Improving a minibinder against a clostridial thioredoxin family protein

The target is a thioredoxin family protein from Clostridia, and the sequence used here may be one domain of it. The binding site is a largely helical surface where nonpolar side chains lie among polar and charged ones.

Target sequence: MKGENEKLNLEETMKVKVTIVTLKEPCSACLILNNLVKEIMAKLQNEFNNLDIQYLELSSLAKVHEIEGLEVEKFPAIIVNDEQVTAGELPDINYLISAIEWGSERHE

Starting binder, 85 residues: NPPYENIEEIADYALKNGDDEVIFILMLLYLFSGNEEIKEVIVKILSKLDKEERKKLAERFEKYVEKNGFGFNEEDVEFLLKALQ

Here is the predicted structure of the unmutated complex.
Amino acid sequence: MKGENEKLNLEETMKVKVTIVTLKEPCSACLILNNLVKEIMAKLQNEFNNLDIQYLELSSLAKVHEIEGLEVEKFPAIIVNDEQVTAGELPDINYLISAIEWGSERHE
Amino acid sequence: NPPYENIEEIADYALKNGDDEVIFILMLLYLFSGNEEIKEVIVKILSKLDKEERKKLAERFEKYVEKNGFGFNEEDVEFLLKALQ
């Protein structure tokens, strides 16, 4: 660490893709949870300026295998880059933030 | 569909069926959105819960806020906890 007496200022953060997968016709409880996920992501977008959020609404399960990083077919699903962090449950916010922070760092 | 148009209907059904999970999600939806119409729905449904149900939701909510240290508005947290008193 002697050659790095000053901490490098990382002026550039990596873009982090967040994919939110929902069903077009969710149950009533799922509908409320979908809305909660949207509000959580809006707050996170205020905290991180490097998020590319994509909302995918499925009309059927026929195309779920085409979604990169979707491992558990429970909805709403939250995928950070290629890692699924939520499957049909209340999000673990700290885990979601940790996945975003990991993706924000350069990994060579 | 906007959450306002369906929220009261969903809340009423959750209350009638004792669906504490949906009620808890509604509380969090208010906490994250700050939406006044959701707040009004929350006040109504929480006032209709018995004391034991309110106590259980309050304990769960406190644990959620502690576990998820995502800069929540403290006034909104206090409001929800007070409404569950």
């Amino acid at each position: 660490m002697k050659g790095e007496n000053e901490k490098l200022n990382l002026e550039e953060t990596m873009k982090v893709k967040v994919t939110i997968v929902t069903l077009k016709e969710p149950c009533s409880a799922c509908l409320i949870l979908n809305n909660l996920v949207k509000e959580i992501m809006a707050k996170l977008q205020n905290e991180f300026n490097n998020l590319d959020i994509q909302y995918l609404e499925l009309s059927s399960l026929a195309k779920v295998h085409e979604i990169e990083g979707l491992e558990v077919e429970k909805f709403p699903a939250i995928i950070v880059n290629d890692e699924q962090v939520t499957a049909g449950e209340l999000p673990d916010i700290n885990y979601l933030i940790s996945a975003i922070e990991w993706g924000s760092e350069r990994h060579e | 569909n906007p959450p306002y148009e369906n929220i009261e209907e969903i809340a009423d059904y959750a209350l009638k069926n004792g669906d504490d999970e949906v009620i808890f999600i509604l509380m969090l939806l208010y906490l994250f959105s700050g939406n006044e119409e959701i707040k009004e729905v929350i006040v109504k449904i929480l006032s209709k819960l018995d004391k034991e149900e309110r106590k259980k939701l309050a304990e769960r909510f406190e644990k959620y806020v502690e576990k998820n240290g995502f800069g929540f508005n403290e006034e909104d947290v206090e409001f929800l906890l007070k409404a569950l008193q």

All structures and changes in binding described here are computed predictions, not measurements. Each variant is compared with the parent, the best design so far, and mutations always refer to the binder.

At the start, the binder's second helix lies against the target helix bearing Ile32, Leu36 and Ile40, and also reaches target Leu90. The binder's first helix meets target Ser28 and Ile32, while a binder loop places Phe70 against target Lys43, Leu44, Ile93 and Ile97.

The L26W, F32W variant is predicted to bind the target about as well as the parent. Both mutations lie in the second helix. Binder Trp26 still touches target Ile32, and binder Trp32 keeps the old contacts with target Leu36, Ile40, Lys43 and Ile93. The larger rings seem to fit, but find no new partners.

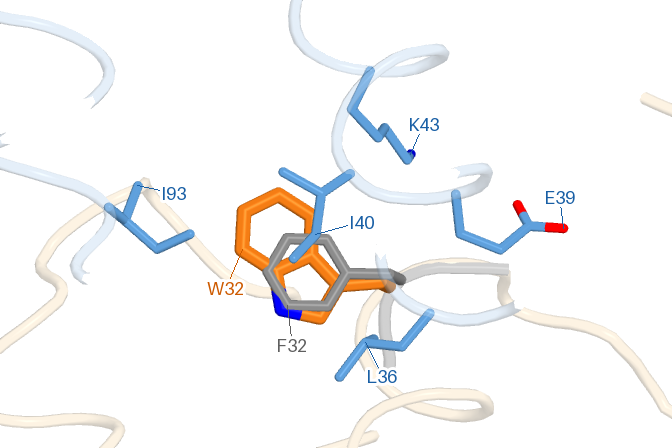
F32W beside target Leu36, Glu39, Ile40, Lys43 and Ile93, with the old side chain gray, the new one orange and target residues blue. Dashes in these pictures mark polar contacts in a single prediction; the text counts only contacts that most of the models share.

With E21Q and Y64E, predicted binding suffers. Binder Glu21 grazed target Leu90, and Tyr64, in the binder's fourth helix, grazed target Pro91 and Ile93. Neither replacement makes steady contact, and binder Ile25 loses target Leu90. Trading an aromatic ring for a charge beside this nonpolar patch may be costly. The parent stays.

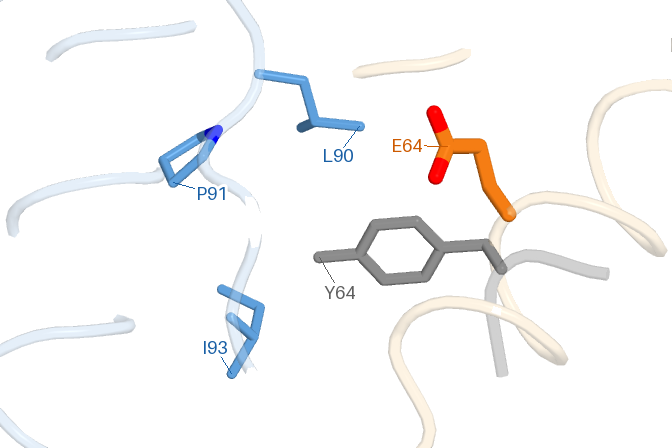
Y64E with target Leu90, Pro91 and Ile93.

Should F24L and D50S be adopted, the target is expected to be held about equally tightly. In the second helix, binder Leu24 rests against target Leu90 as phenylalanine did, suggesting that this contact needs no ring. Binder loop position 50 has no steady partner before or after. Neither mutation is kept.

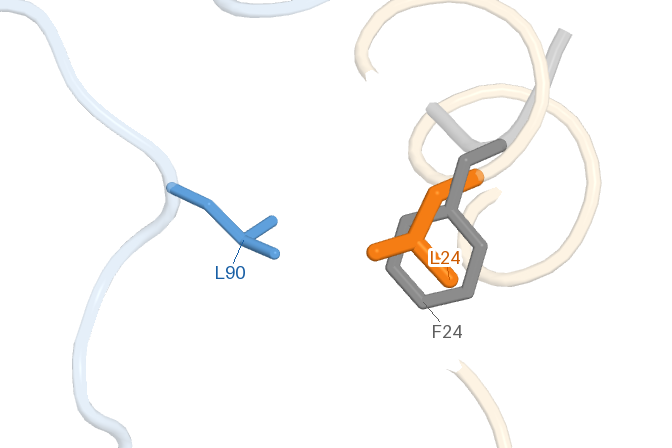
F24L with target Leu90.

The I10W, F32Y variant is predicted to be a stronger binder than the parent. In the first helix, Ile10 touched target Ser28 and Ile32, whereas the broader tryptophan spans target Leu31, Ile32 and Asn35. Binder Tyr32 retains target Leu36, Ile40 and Lys43 but releases Ile93, and binder Tyr4 gains target Asn35 and Glu39. Wider coverage of the target helix plausibly helps, though neither mutation can be credited alone. This variant becomes the parent.

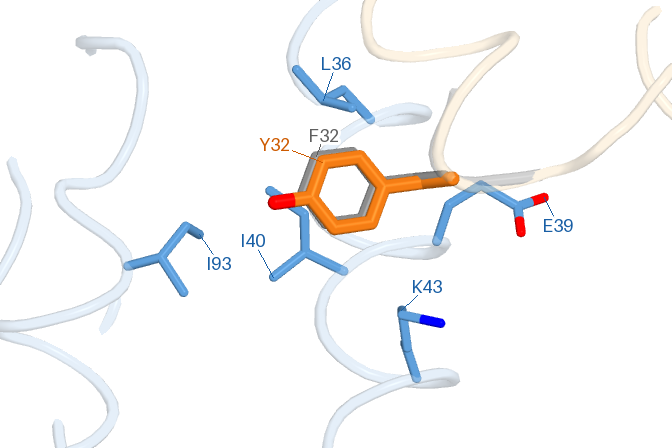
F32Y with target Leu36, Glu39, Ile40, Lys43 and Ile93.

Computed binding after V22L and L28I is much weaker. Both lie in the second helix, where binder Leu22 adds target Ile32 to the existing Ala29 contact, and binder Ile28 still bridges target Leu36 and Leu90. These contacts do not explain the loss. Isoleucine branches closer to the backbone than leucine and may fit less comfortably. The parent is retained.

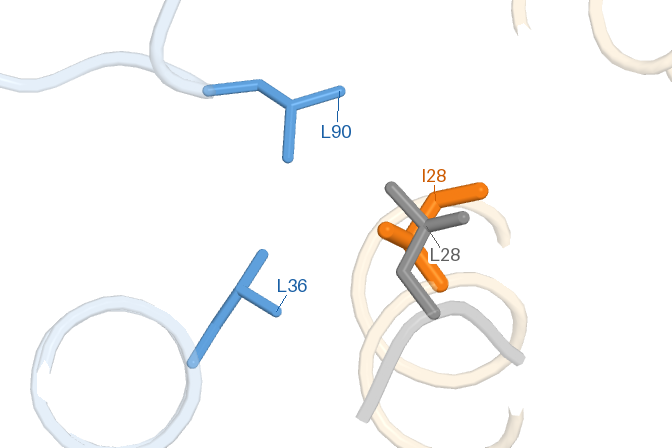
L28I with target Leu36 and Leu90.

The I7Y, I25L variant is predicted to bind less well. Position 7, in the first helix, has no steady partner in either form. Binder Ile25 touched target Ile32, Leu33 and Leu36, but leucine misses Leu33, and several neighboring contacts with target Asn35 and Glu39 disappear. Shape may matter here even between isomers. Both mutations are dropped.

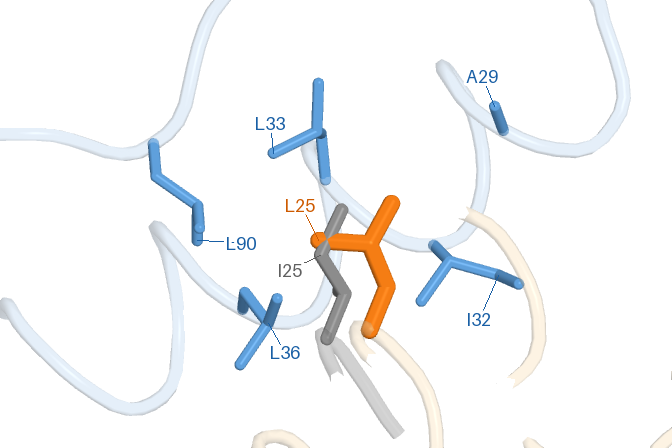
I25L with target Ala29, Ile32, Leu33, Leu36 and Leu90.

With L28I and A83R, modelled binding falls sharply. Binder Ile28 now touches target Leu36 without reaching Leu90, and binder Ile25 loses target Leu36. Position 83, in the fifth helix, makes no steady contact either way. Two large losses sharing L28I cast suspicion on that mutation, although it is never tested alone. The parent is unchanged.

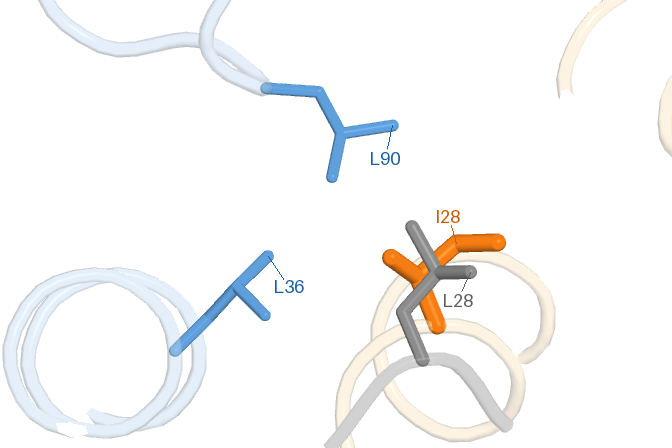
L28I with target Leu36 and Leu90.

Should L29F and F70W be adopted, the target is expected to be held far more weakly. Leu29, in the binder's second helix, lay against target Asn35, Leu36 and Glu39. Phenylalanine loses Asn35, and binder Tyr4 loses both that residue and its hydrogen bond to target Glu39. Binder Trp70 adds target Ile97 to the loop's contacts, but the extra bulk may disturb the fit. Neither is carried forward.

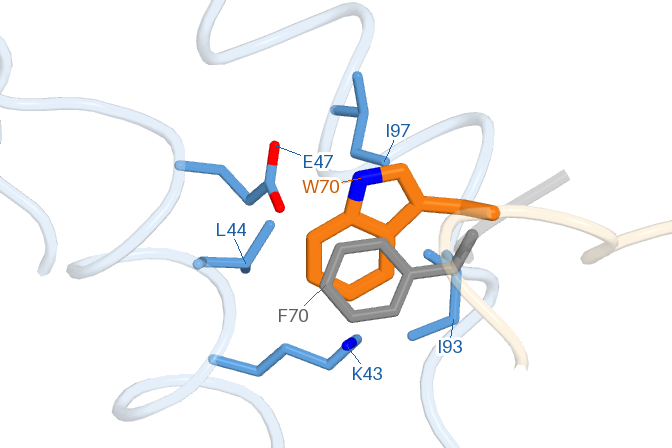
F70W with target Lys43, Leu44, Glu47, Ile93 and Ile97.

The L26K, K67R variant is a much weaker binder than the parent in the prediction. Binder Leu26 covered target Ile32, which lysine only brushes, and binder Tyr4 and Trp10 lose target Asn35. In the fourth helix, Arg67 preserves lysine's salt bridge to target Asp92 and backbone hydrogen bond to Asn94. Placing a charge beside nonpolar Ile32 is a plausible cause, and the variant is set aside.

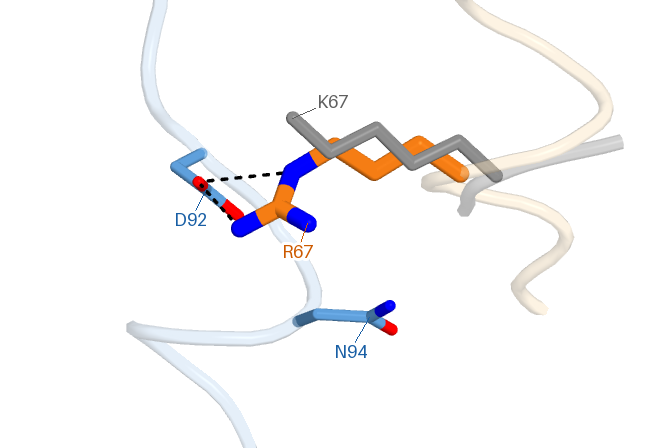
K67R with target Asp92 and Asn94.

Predicted binding after V22W and R60F is far weaker, and the binder adopts a different pose. Binder Val22 sat against the small target Ala29, whereas tryptophan ends up at target Lys43, hydrogen bonding to Glu47. In the fourth helix, Phe60 loses arginine's faint contact with target Leu90. The original pose may have no room for tryptophan at 22. The parent stands.

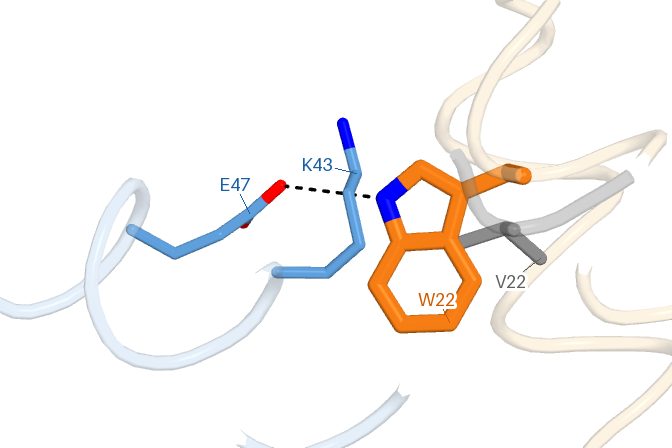
V22W with target Lys43 and Glu47, the old binder laid onto the new pose.

The L29D, N68Q variant is predicted to bind much worse. Binder Asp29 hydrogen bonds to target Asn35, but gives up leucine's nonpolar contact with target Leu36 and brings a negative charge close to target Glu39. In the loop, binder Gln68 stays against target Ile93 and adds hydrogen bonds to the backbone of Ile93 and Asn94. Repulsion and lost packing probably outweigh these bonds, and neither mutation is kept.

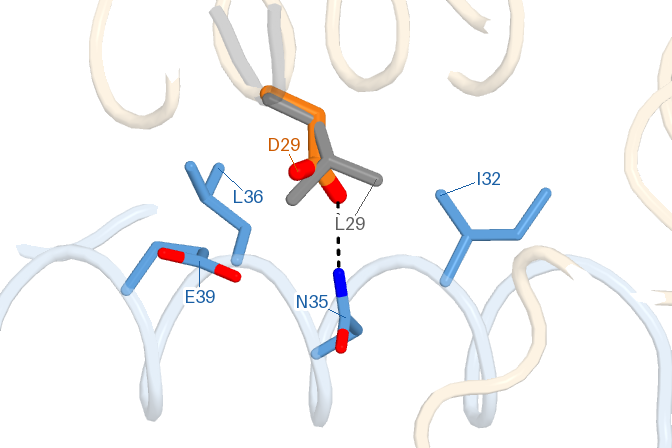
L29D with target Ile32, Asn35, Leu36 and Glu39.

With L29W and Y32K, predicted binding deteriorates greatly. These neighbors on the second helix together covered target Asn35, Leu36, Glu39, Ile40 and Lys43. The variant cannot be placed reliably, so its contacts are unknown. Crowding at 29 and a positive charge near target Lys43 are possible causes. The parent remains.

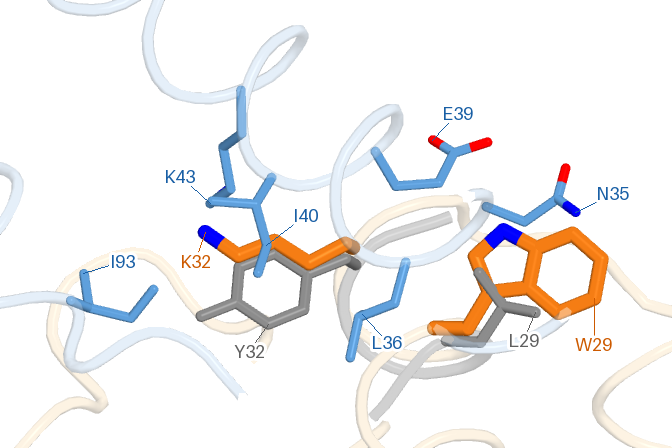
L29W and Y32K, laid onto the earlier design's pose, with target Asn35, Leu36, Glu39, Ile40, Lys43 and Ile93.

Should Y4P and F24Y be adopted, the target is expected to be held more weakly. Tyr4, in the binder's opening loop, lay against target Asn35 and Glu39 and hydrogen bonded to the latter. Proline cannot donate that bond and touches target Ser28 instead. Binder Tyr24 keeps target Leu90, so position 4 is the likelier source of the loss. Both are discarded.

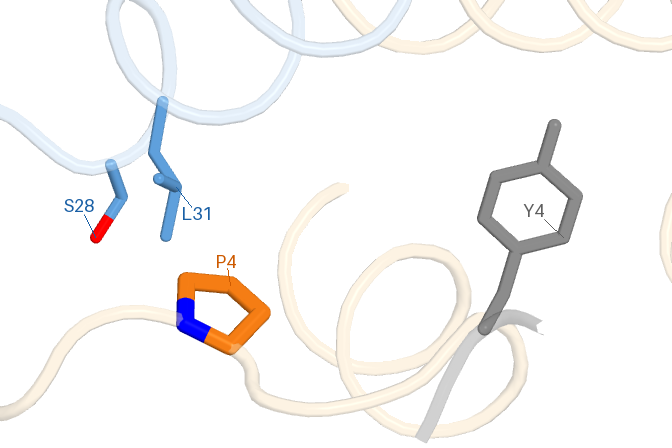
Y4P with target Ser28 and Leu31, the old binder laid onto the new pose.

The Y13E, K16R variant is predicted to be a stronger binder than the parent. In the first helix, Tyr13 simply rested on target Ser28, while glutamate also hydrogen bonds to it, a good match for a serine hydroxyl. Position 16 has no steady partner either way. Binder Ile7 gains target Ile32, and binder Ala14 and Asp19 gain target Ala29, though a few other contacts lapse. The helix may settle more favorably, but the mutations are not tested separately. This variant becomes the parent.

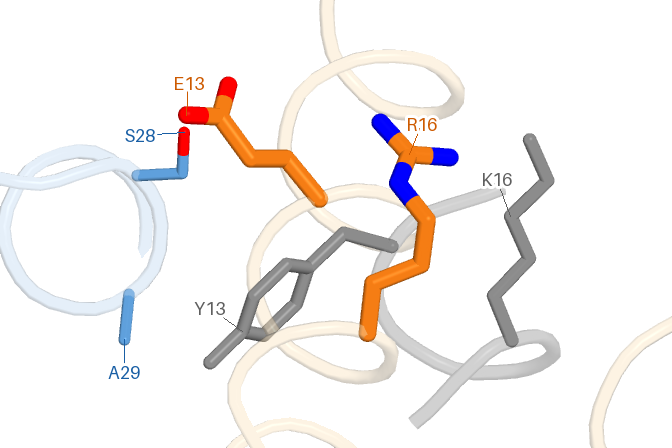
Y13E and K16R with target Ser28 and Ala29.

Computed binding after A14L and K67R is weaker. Binder Ala14 sat against target Ser28 and Ala29, whereas leucine only skims target Ile32, and binder Glu13 loses its hydrogen bond. Binder Arg67 exchanges the salt bridge to target Asp92 for a backbone hydrogen bond to Asn94. Leucine may push the first helix away, although K67R has now appeared in two losses. The parent is kept.

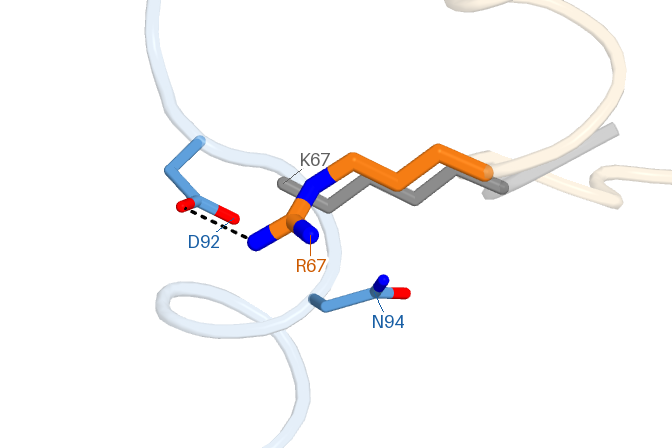
K67R with target Asp92 and Asn94.

The Y4N, S33N variant is predicted to bind far less well. The shorter binder Asn4 hardly reaches target Asn35 and loses the hydrogen bond to Glu39, while binder Asn33 touches target Glu39 as serine did. Several first-helix contacts also vanish. As with proline, removing Tyr4 may loosen this end of the interface. Neither mutation is retained.

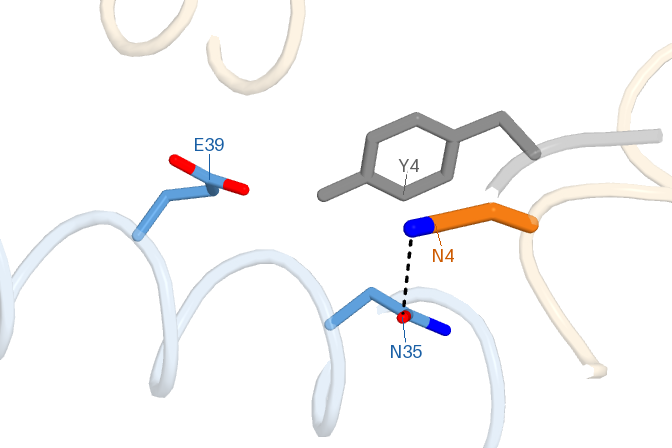
Y4N with target Asn35 and Glu39.

With I25Y and N68Y, predicted binding is essentially unaffected. Binder Tyr25 keeps target Leu33 and Leu36 but loses Ile32. Binder Tyr68 keeps target Ile93, adds Asn94 and hydrogen bonds to Asp92. A loss at one position may offset a gain at the other, and the parent stays.

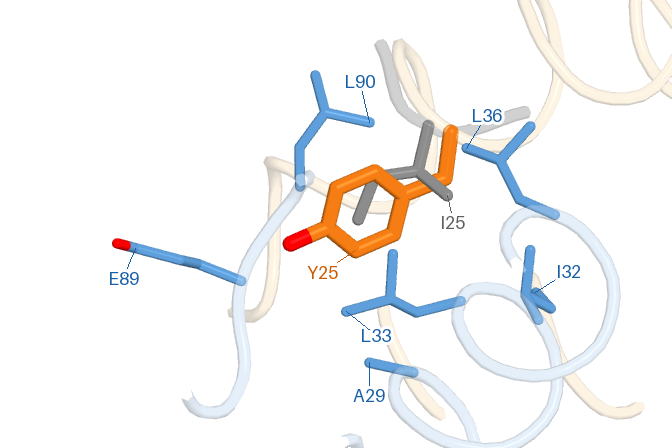
I25Y with target Ala29, Ile32, Leu33, Leu36, Glu89 and Leu90.

Should I7V and F70M be adopted, the target is expected to be held about as tightly as before. Binder Val7 still touches target Ile32. Binder Met70 keeps target Lys43, Leu44 and Ile93, loses Glu47 and adds a backbone hydrogen bond to Lys43. A flexible nonpolar chain apparently can stand in for the ring. Neither mutation is carried forward.

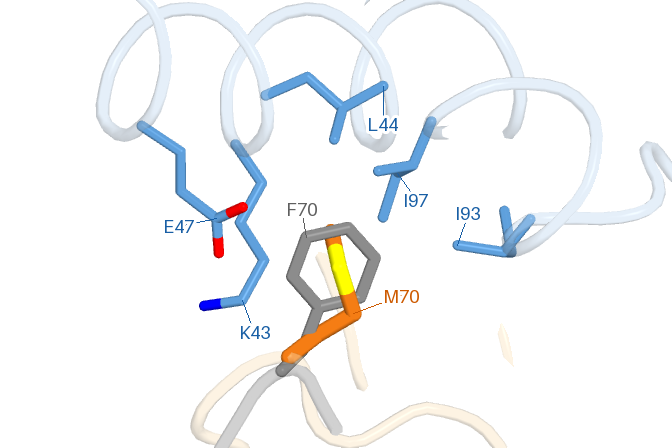
F70M with target Lys43, Leu44, Glu47, Ile93 and Ile97.

The best design overall carries I10W, Y13E, K16R and F32Y. It is predicted to bind better than the starting design, and its interface is modelled with confidence.

Final binder: NPPYENIEEWADEALRNGDDEVIFILMLLYLYSGNEEIKEVIVKILSKLDKEERKKLAERFEKYVEKNGFGFNEEDVEFLLKALQ

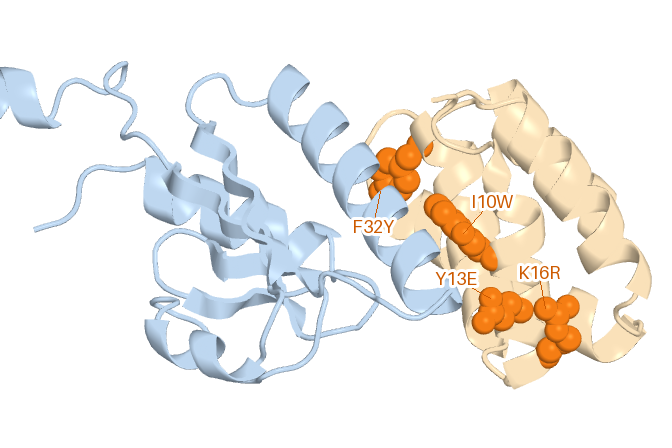
The final complex, with the target pale blue, the binder pale orange and side chains that differ from the start shown as orange spheres.

The predictions favor well-fitted nonpolar side chains along the binder's second helix: isoleucine at 25 against target Ile32, Leu33 and Leu36, leucine at 28 between target Leu36 and Leu90, leucine at 29, and an aromatic ring at 32 over target Ile40. At one end, they favor binder Tyr4 bonded to target Glu39, Trp10 over target Leu31 and Ile32, and Glu13 with a small Ala14 at target Ser28. At the other, they favor binder Lys67 near target Asp92, and phenylalanine or methionine at 70 against target Leu44 and Ile93.

Because mutations come in pairs, individual blame remains an inference. With that caution, the predictions argue against extra bulk at binder positions 14, 22 and 29, isoleucine at 28, charges at 26, 29, 32 and 64, and the removal of binder Tyr4.